# Substitutions in a minibinder against a bacterial kinase

The binder covered a largely helical surface of a kinase from the Terrabacteria group, together with a short strand and adjoining loops. Leucine and tryptophan side chains lay there among arginines and glutamates. The starting design, a 63-residue minibinder, met this surface with two helices and the loop between them.

Target sequence, possibly one domain of the kinase: MYLLVGLPGSGKTTKARQLEVEAPALRLTLDEWMIPLFRRNVQAERDALEGRLIWIALRALQLHTNAILDFGFWSKDERSSLRWFARQIGAKSQVIYLPIDPETQRRRIQNRFAEAPEQTWPMSEEELTKWRAFFQEPDEAELHGTVLEDAPQGYASWSAWAASRWPSLPAAAN

Starting binder sequence: RISRRELIQMLNKYLEDFPKKFENSPDPPDLDEFDKFLEKFLSFLERYRDNDDDEEILEELEK

Predicted structure:
């Protein structure tokens, strides 16, 4: 299981398409679903779709098929929960971090929207600043796949945490 | 019989094409249509692992 981590414009989808062929693996790129289905980036619809795509990925792993989650994974807890699920299945996971500086990010997003506005989200400078502030960079343990911390206080397991984060993720996704 | 790599390529095409059906729809689909797609998609993956007929799987993916 590949977890592609990076801010908008970091090249996650380009890397995901490369891995799709090379591994090979099933590629689940969130924006390919969000844009045509909802045409807006609303958190409730995003959360519901993410849970369903994660379920495809986890079931594929159970059936010995590799999967690529091209979502962004800005939260460390989101990444840790999915790394935990892969371990429960007996599958390997890999965090692939694609860093990007603010100036390069702004330029790529502006170019992408100018060339294909129907396939991209427009973003203001204020939104880019907010999203960079929310982003939790992967640490060395995540990049090397070595240490997996316990679920946060208030959750009995990563399964309970994930059920709270993605209510649409079926309980049979163990 | 198709290779595992060829099956994964076809399943990826199916994953890419499904949401595109709704690009010009006046009404966005609900998640019930996605859940029906999801059940069908996973059943194909299971049947291929169990050595079901590749041609049958391919024909059902086209529906």
């Amino acid at each position: 299981m590949y977890l592609l981590v990076g801010l908008p414009g970091s090249g996650k989808t380009t890397k995901a398409r490369q891995l799709e062929v090379e591994a090979p693996a099933l590629r689940l790129t969130l924006d390919e679903w969000m844009i045509p289905l909802f045409r807006r980036n609303v958190q409730a619809e995003r959360d519901a779709l993410e849970g369903r795509l994660i379920w495809i990925a986890l079931r594929a792993l159970q059936l010995h098929t590799n999967a690529i989650l091209d979502f962004g994974f800005w939260s460390k807890d989101e990444r840790s929960s999915l790394r935990w699920f892969a371990r429960q299945i007996g599958a390997k996971s890999q965090v692939i971090y694609l860093p990007i500086d603010p100036e390069t990010q702004r330029r790529r997003i502006q170019n992408r929207f100018a060339e294909a506005p129907e396939q991209t989200w427009p973003m203001s400078e204020e939104e880019l600043t907010k999203w960079r502030a929310f982003f939790q960079e992967p640490d060395e343990a995540e990049l090397h796949g070595t240490v997996l911390e316990d679920a946060p206080q208030g959750y009995a397991s990563w399964s309970a945490w994930a059920a709270s984060r993605w209510p649409s993720l079926p309980a049979a996704a163990n | 019989r198709i290779s595992r790599r060829e099956l994964i390529q076809m399943l990826n095409k199916y994953l890419e094409d499904f949401p595109k059906k709704f690009e010009n729809s006046p009404d966005p689909p609900d998640l019930d249509e996605f859940d029906k797609f999801l059940e069908k998609f996973l059943s194909f993956l299971e049947r291929y692992r169990d050595n079901d007929d590749d041609e049958e799987i391919l024909e059902e993916l086209e529906k």

All structures here were predicted, and every binding outcome was computed from them rather than measured. Each candidate was made from, and compared with, the best design up to that point, called the parent sequence.

## The connecting loop and the helices around it

The first candidate changed proline 29 to valine in the binder's loop. The bottom line was that predicted binding was essentially unaffected. Val29 kept the proline's contact with target Leu37 and added a hydrogen bond between their backbones, which proline, lacking an amide hydrogen, cannot donate. Binder Leu31 also reached target Phe38. These additions brought no clear advantage, and the substitution was not kept.

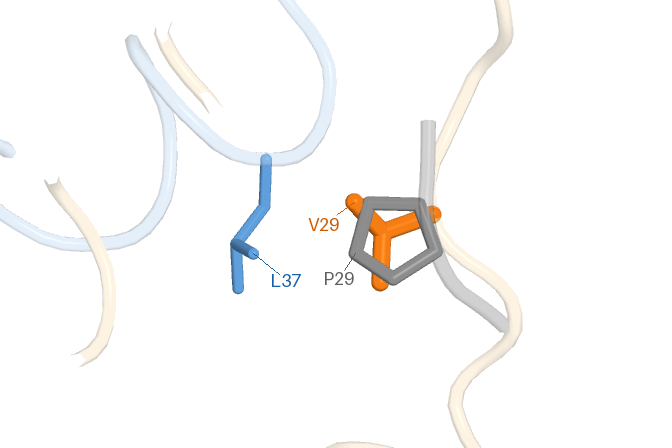
Proline 29 to valine beside target Leu37, with the old side chain in gray, the new one in orange and target residues in blue. Dashes in these pictures mark polar contacts in a single prediction; only those that persist from model to model count as bonds in the text.

With serine 25 to isoleucine, also in the loop, the binder was expected to bind about as avidly as the parent sequence. Both residues hydrogen-bonded to target Arg39 through their own backbone, which probably explains why a small polar side chain and a greasy one served equally well.

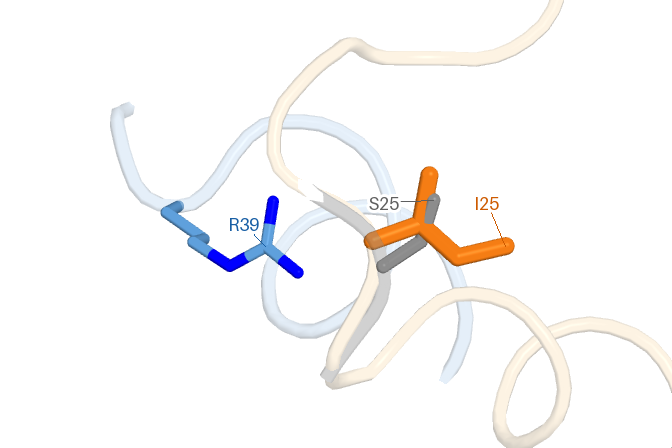
Serine 25 to isoleucine near target Arg39.

Swapping asparagine 12 to tyrosine and leucine 15 to glutamate in the first helix, along with leucine 45 to glutamine in the second, gave a far weaker predicted binder. No reliable placement on the target emerged. In the parent sequence, Asn12 had hydrogen-bonded to the backbone of target Ala25 and Arg27, Leu15 had rested on target Leu26, Leu28 and Trp33, and Leu45 on target Ala60 and Leu63. Putting polar groups on two hydrophobic patches was a plausible cause, though the bulky tyrosine could also have contributed.

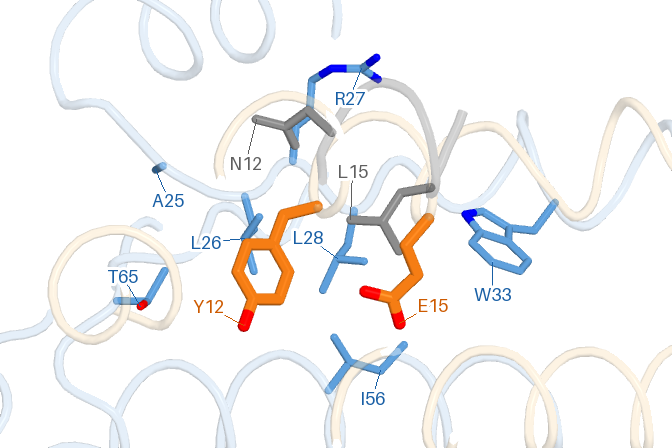
Leucine 15 to glutamate and asparagine 12 to tyrosine, laid onto the earlier design's pose, near target Ala25, Leu26, Arg27, Leu28 and Trp33.

For proline 28 to aspartate, back in the loop, the result was no real change in modelled binding. The proline had only grazed target Leu37, and the aspartate found no lasting partner, so little was at stake. Binder Pro29 and Leu31 picked up contacts with target Phe38 without evident benefit.

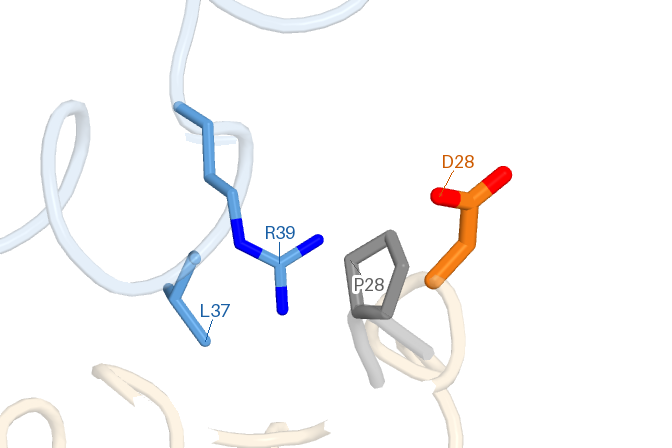
Proline 28 to aspartate near target Leu37 and Arg39.

A candidate combining leucine 11 to asparagine, glutamate 23 to serine and leucine 31 to threonine was predicted to bind less avidly than the parent sequence. In the first helix, Asn11 all but lost the contact with target Leu26, while Ser23 kept its backbone bond to target Arg39 but left Pro36. In the second helix, Thr31 scarcely reached target Arg52, on which the leucine had rested. Binder Leu15 also lost target Leu28, although binder Glu16 gained a salt bridge with target Arg27. Thinner packing at several sites probably accounted for the decline.

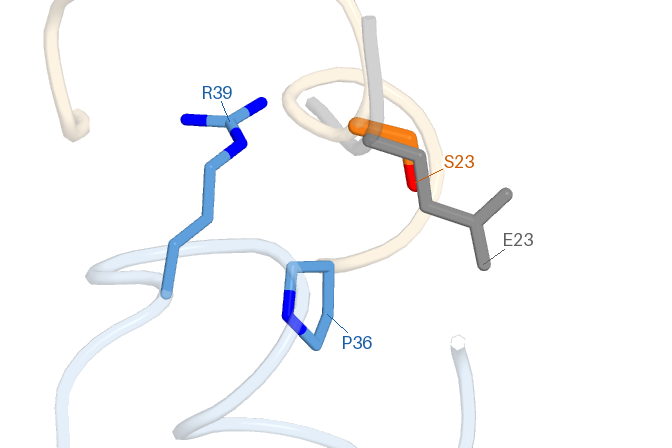
Glutamate 23 to serine beside target Pro36 and Arg39.

Introducing proline 29 to glutamate, phenylalanine 41 to tryptophan and leucine 42 to alanine left a much weaker binder in the prediction, with no dependable bound arrangement. On the binder's second helix, Phe41 had fitted against target Leu26 and Ile56, and Leu42 against target Trp55 and Arg59. Enlarging one and truncating the other may have spoiled that fit, while the glutamate brought a charge to the loop position facing target Leu37. The three effects could not be separated.

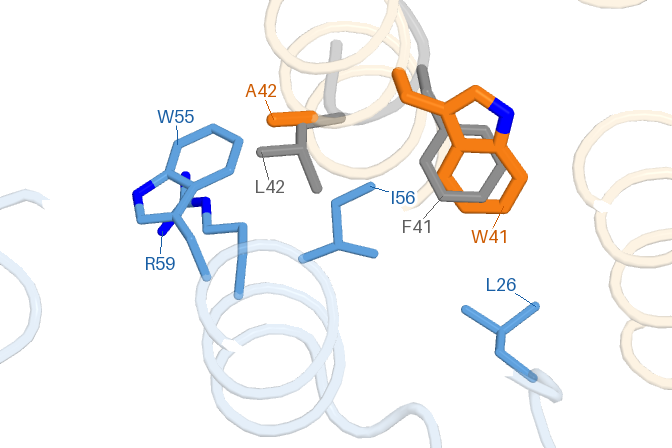
Leucine 42 to alanine and phenylalanine 41 to tryptophan among target Leu26, Trp55, Ile56 and Arg59.

## The target helix bearing Trp33 and Pro36

The upshot of glutamate 23 to methionine, at the end of the binder's first helix, was that computed binding stayed about level. The methionine kept the contact with target Pro36 and reached target Glu118, but the backbone bond to target Arg39 disappeared. Neither that bond nor the negative charge seemed essential.

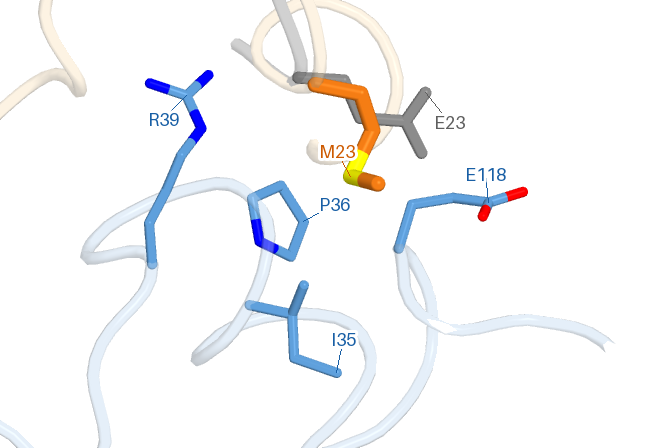
Glutamate 23 to methionine near target Pro36, Arg39 and Glu118.

The binder with leucine 15 to phenylalanine, proline 19 to tryptophan and leucine 31 to glutamate was expected to hold the target less tightly than the parent sequence. Phe15 stayed on target Leu28 and Trp33 but lost Leu26. Trp19 retained the proline's contacts with target Glu32 and Trp33 and added Pro36. Glu31 made no persistent contact, even though the leucine's former partner, target Arg52, carried the opposite charge. Binder Glu16 also lost its salt bridge to target Arg17. Leu31 had now been made polar in two poorer candidates, suggesting that its packing mattered, but neither isolated it.

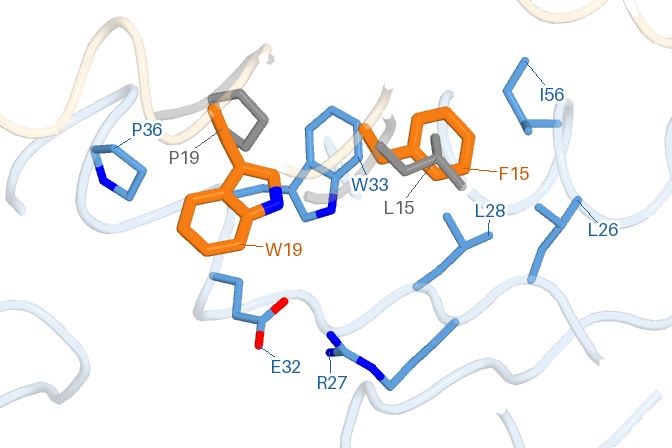
Leucine 15 to phenylalanine and proline 19 to tryptophan near target Leu26, Leu28, Glu32, Trp33 and Pro36.

Exchanging phenylalanine 34 to leucine in the second helix produced a stronger predicted binder. The phenylalanine had touched target Trp33, Leu49 and Arg52, and the leucine kept Trp33 and Arg52. Binder Leu38, one turn along, shifted from target Trp55 to Trp33. The smaller, still hydrophobic side chain may have let the helix settle more comfortably, although the contacts alone did not explain the gain. This candidate became the parent sequence.

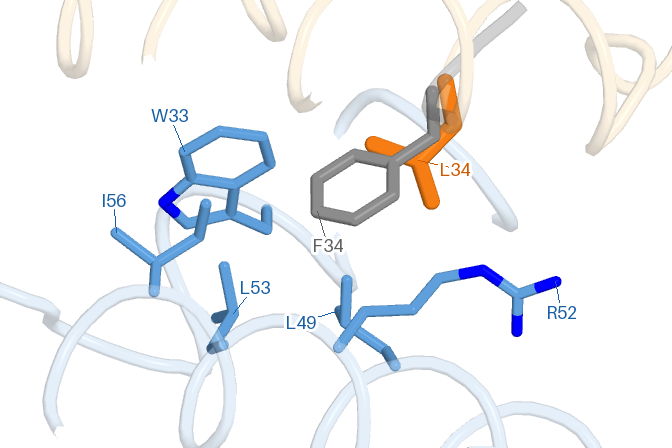
Phenylalanine 34 to leucine among target Trp33, Leu49, Arg52 and Ile56.

On that background, the verdict on glutamate 23 to alanine was little change in predicted binding. The alanine lost the backbone bond to target Arg39 and only brushed that residue and Pro36. As with methionine, the position appeared undemanding.

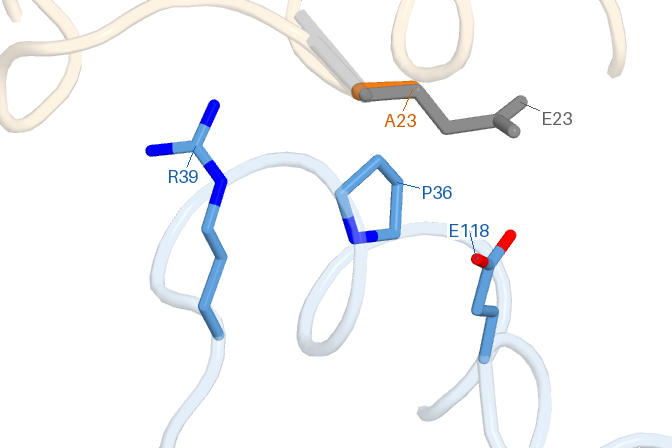
Glutamate 23 to alanine near target Pro36, Arg39 and Glu118.

## The target strand and the margins of the site

With asparagine 12 to glycine, the binder was modelled as binding about as avidly as the parent sequence. The asparagine had hydrogen-bonded to target Glu20 and to the backbone of Ala25 and Arg27. Glycine gave up all of these, and binder Leu11 lost target Leu26 as well. The contacts did not account for this tolerance, though exposed hydrogen bonds often add little because water can replace them.

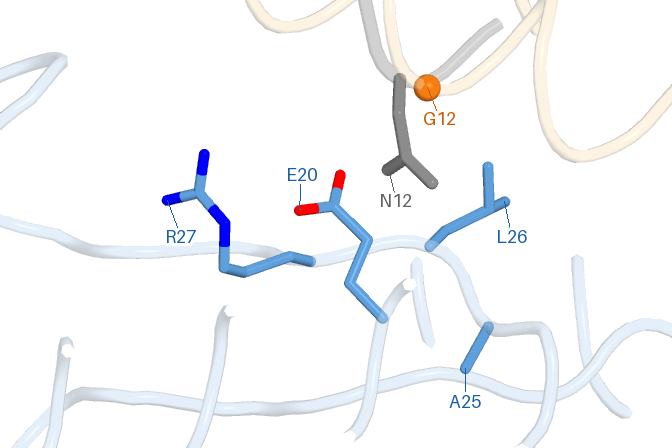
Asparagine 12 to glycine beside target Glu20, Ala25, Leu26 and Arg27.

Swapping aspartate 27 to glutamate in the binder's loop left predicted binding much like that of the parent sequence. The aspartate had lain at the very edge of target Arg39's reach, and the longer glutamate kept the charge without forming a stable contact.

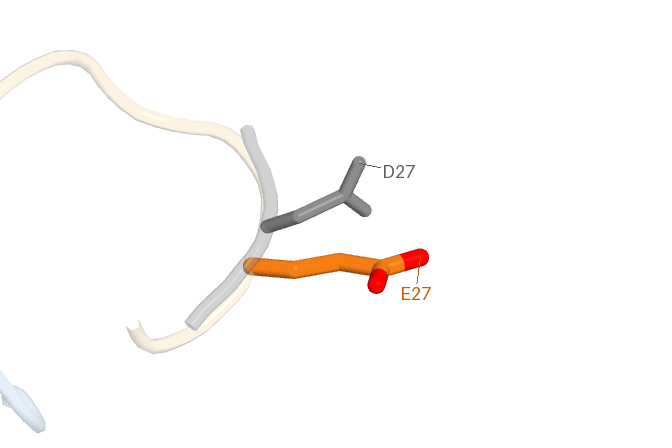
Aspartate 27 to glutamate, with no target residue close enough to be drawn.

The net result of glutamate 16 to lysine, in the first helix, was no appreciable shift in computed binding. The glutamate had paired with target Arg17 while lying near the like-charged Glu32. The lysine paired with target Glu20 while lying near the like-charged Arg27. On this mixed surface, reversing the charge apparently traded one attraction and one repulsion for another of each.

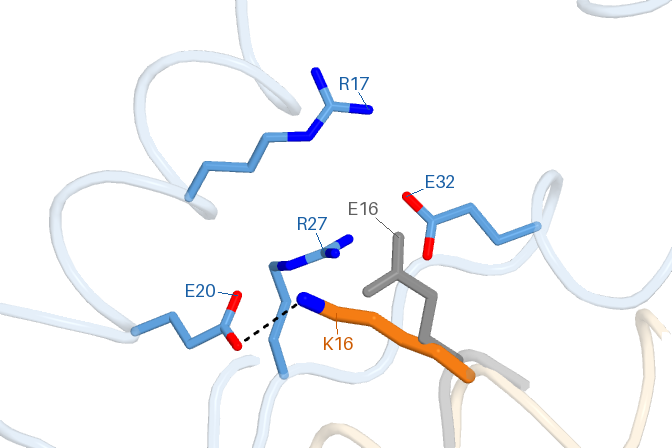
Glutamate 16 to lysine among target Arg17, Glu20, Arg27 and Glu32.

## The patch around target Trp33 and Leu37, and the first helix

The candidate carrying proline 19 to arginine, phenylalanine 22 to leucine and phenylalanine 37 to leucine was predicted to bind less avidly than the parent sequence. Arg19 formed a salt bridge with target Glu32, but approached target Arg27 and lost the proline's contact with target Leu37. Leu22 preserved the phenylalanine's contacts and added target Pro36. The binder's new Leu37 no longer reached target Trp33, and binder Glu16 lost its bridge to target Arg17. Reduced hydrophobic packing and charge repulsion could each have played a part.

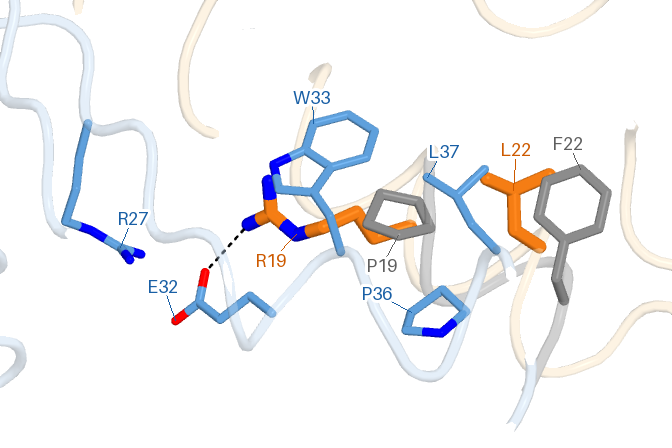
Proline 19 to arginine and phenylalanine 22 to leucine near target Arg27, Glu32, Trp33, Pro36 and Leu37.

Bringing in arginine 4 to glutamine, asparagine 12 to glutamine and proline 29 to valine yielded a stronger binder in the prediction. Gln4 kept the arginine's hydrogen bond to the backbone of target His64. Gln12 lay against target Glu20 and Arg27, retaining only the asparagine's bond to the Arg27 backbone. Val29 again bonded backbone to backbone with target Leu37, and also touched Phe38. Elsewhere, binder Ile8 gained target Leu26 as Leu11 lost it, and binder Phe18 left target Trp33. Valine alone had been neutral in the starting design, so the gain may have come from the glutamines or from the combination. All three were carried into the new parent sequence.

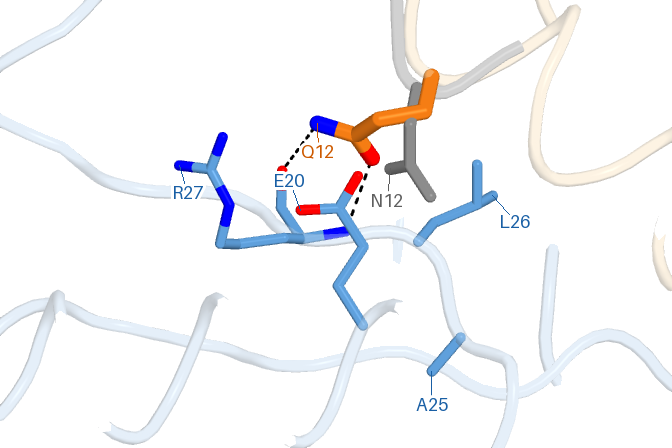
Asparagine 12 to glutamine beside target Glu20, Ala25, Leu26 and Arg27.

The bottom line on proline 19 to leucine was predicted binding that stayed roughly where it was. The leucine covered the same target residues as the proline: Trp33, Pro36 and Leu37. Nearby, binder Leu34 traded target Trp33 for Leu37. A modest nonpolar side chain seemed sufficient here, whereas tryptophan and arginine had appeared only in poorer combinations.

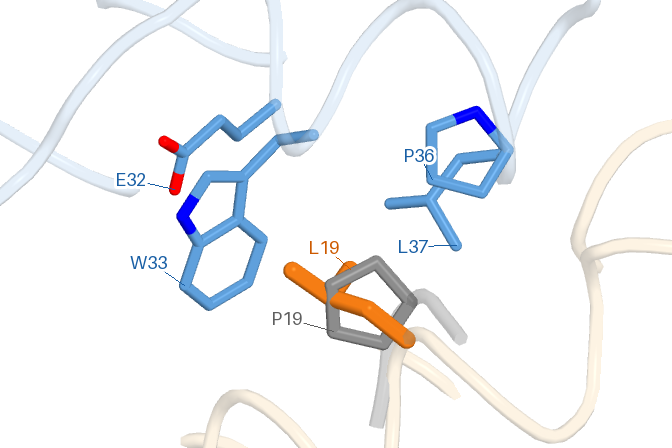
Proline 19 to leucine against target Trp33, Pro36 and Leu37.

The binder with isoleucine 8 to valine, leucine 15 to isoleucine and proline 28 to valine was expected to bind about as well as the parent sequence. The shorter Val8 kept target Pro24 and Ala25 but lost Leu26 and Thr65, while binder Gln12 picked up Leu26. Ile15 stayed on target Trp33, and Val28, like the proline, made only glancing contact. Preserving aliphatic character probably limited the disturbance, and the parent sequence was retained.

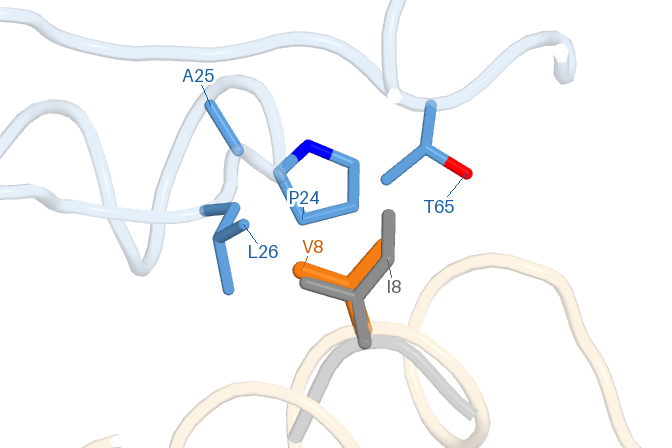
Isoleucine 8 to valine near target Pro24, Ala25, Leu26 and Thr65.

## The whole interface

The best design carried arginine 4 to glutamine, asparagine 12 to glutamine, proline 29 to valine and phenylalanine 34 to leucine. It was predicted to bind far better than the starting design, with a confidently modelled interface.

Final binder sequence: RISQRELIQMLQKYLEDFPKKFENSPDPVDLDELDKFLEKFLSFLERYRDNDDDEEILEELEK

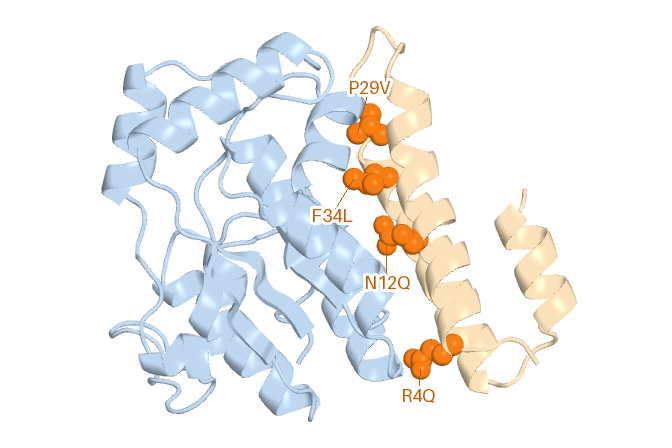
The final complex, with the target in pale blue, the binder in pale orange and the side chains that differ from the start as orange spheres.

The predictions favored hydrophobic cover over target Leu26, Trp33, Leu37, Trp55 and Ile56. The binder's second helix supplied much of it through Leu31, Leu34, Phe37, Leu38, Phe41 and Leu42, with Leu45 extending it to target Ala60. Leucine was preferred to phenylalanine at position 34, the only gain traced to a single substitution. Aliphatic side chains suited binder positions 8 and 15, proline or leucine suited 19, and valine at 29 allowed a backbone bond to target Leu37.

Around that cover, the best design had glutamines at 4 and 12 bonding to the target backbone, and salt bridges from binder Asp35 and Glu46 to target Arg52 and Arg59, neither of which was varied. Binder positions 16, 23, 25, 27 and 28 tolerated the single substitutions tried. The predictions disfavored combinations that put polar or charged residues at binder positions 11, 15, 19, 31 or 45, or that resized Phe41 and Leu42, although each of those warnings rested on several substitutions made together.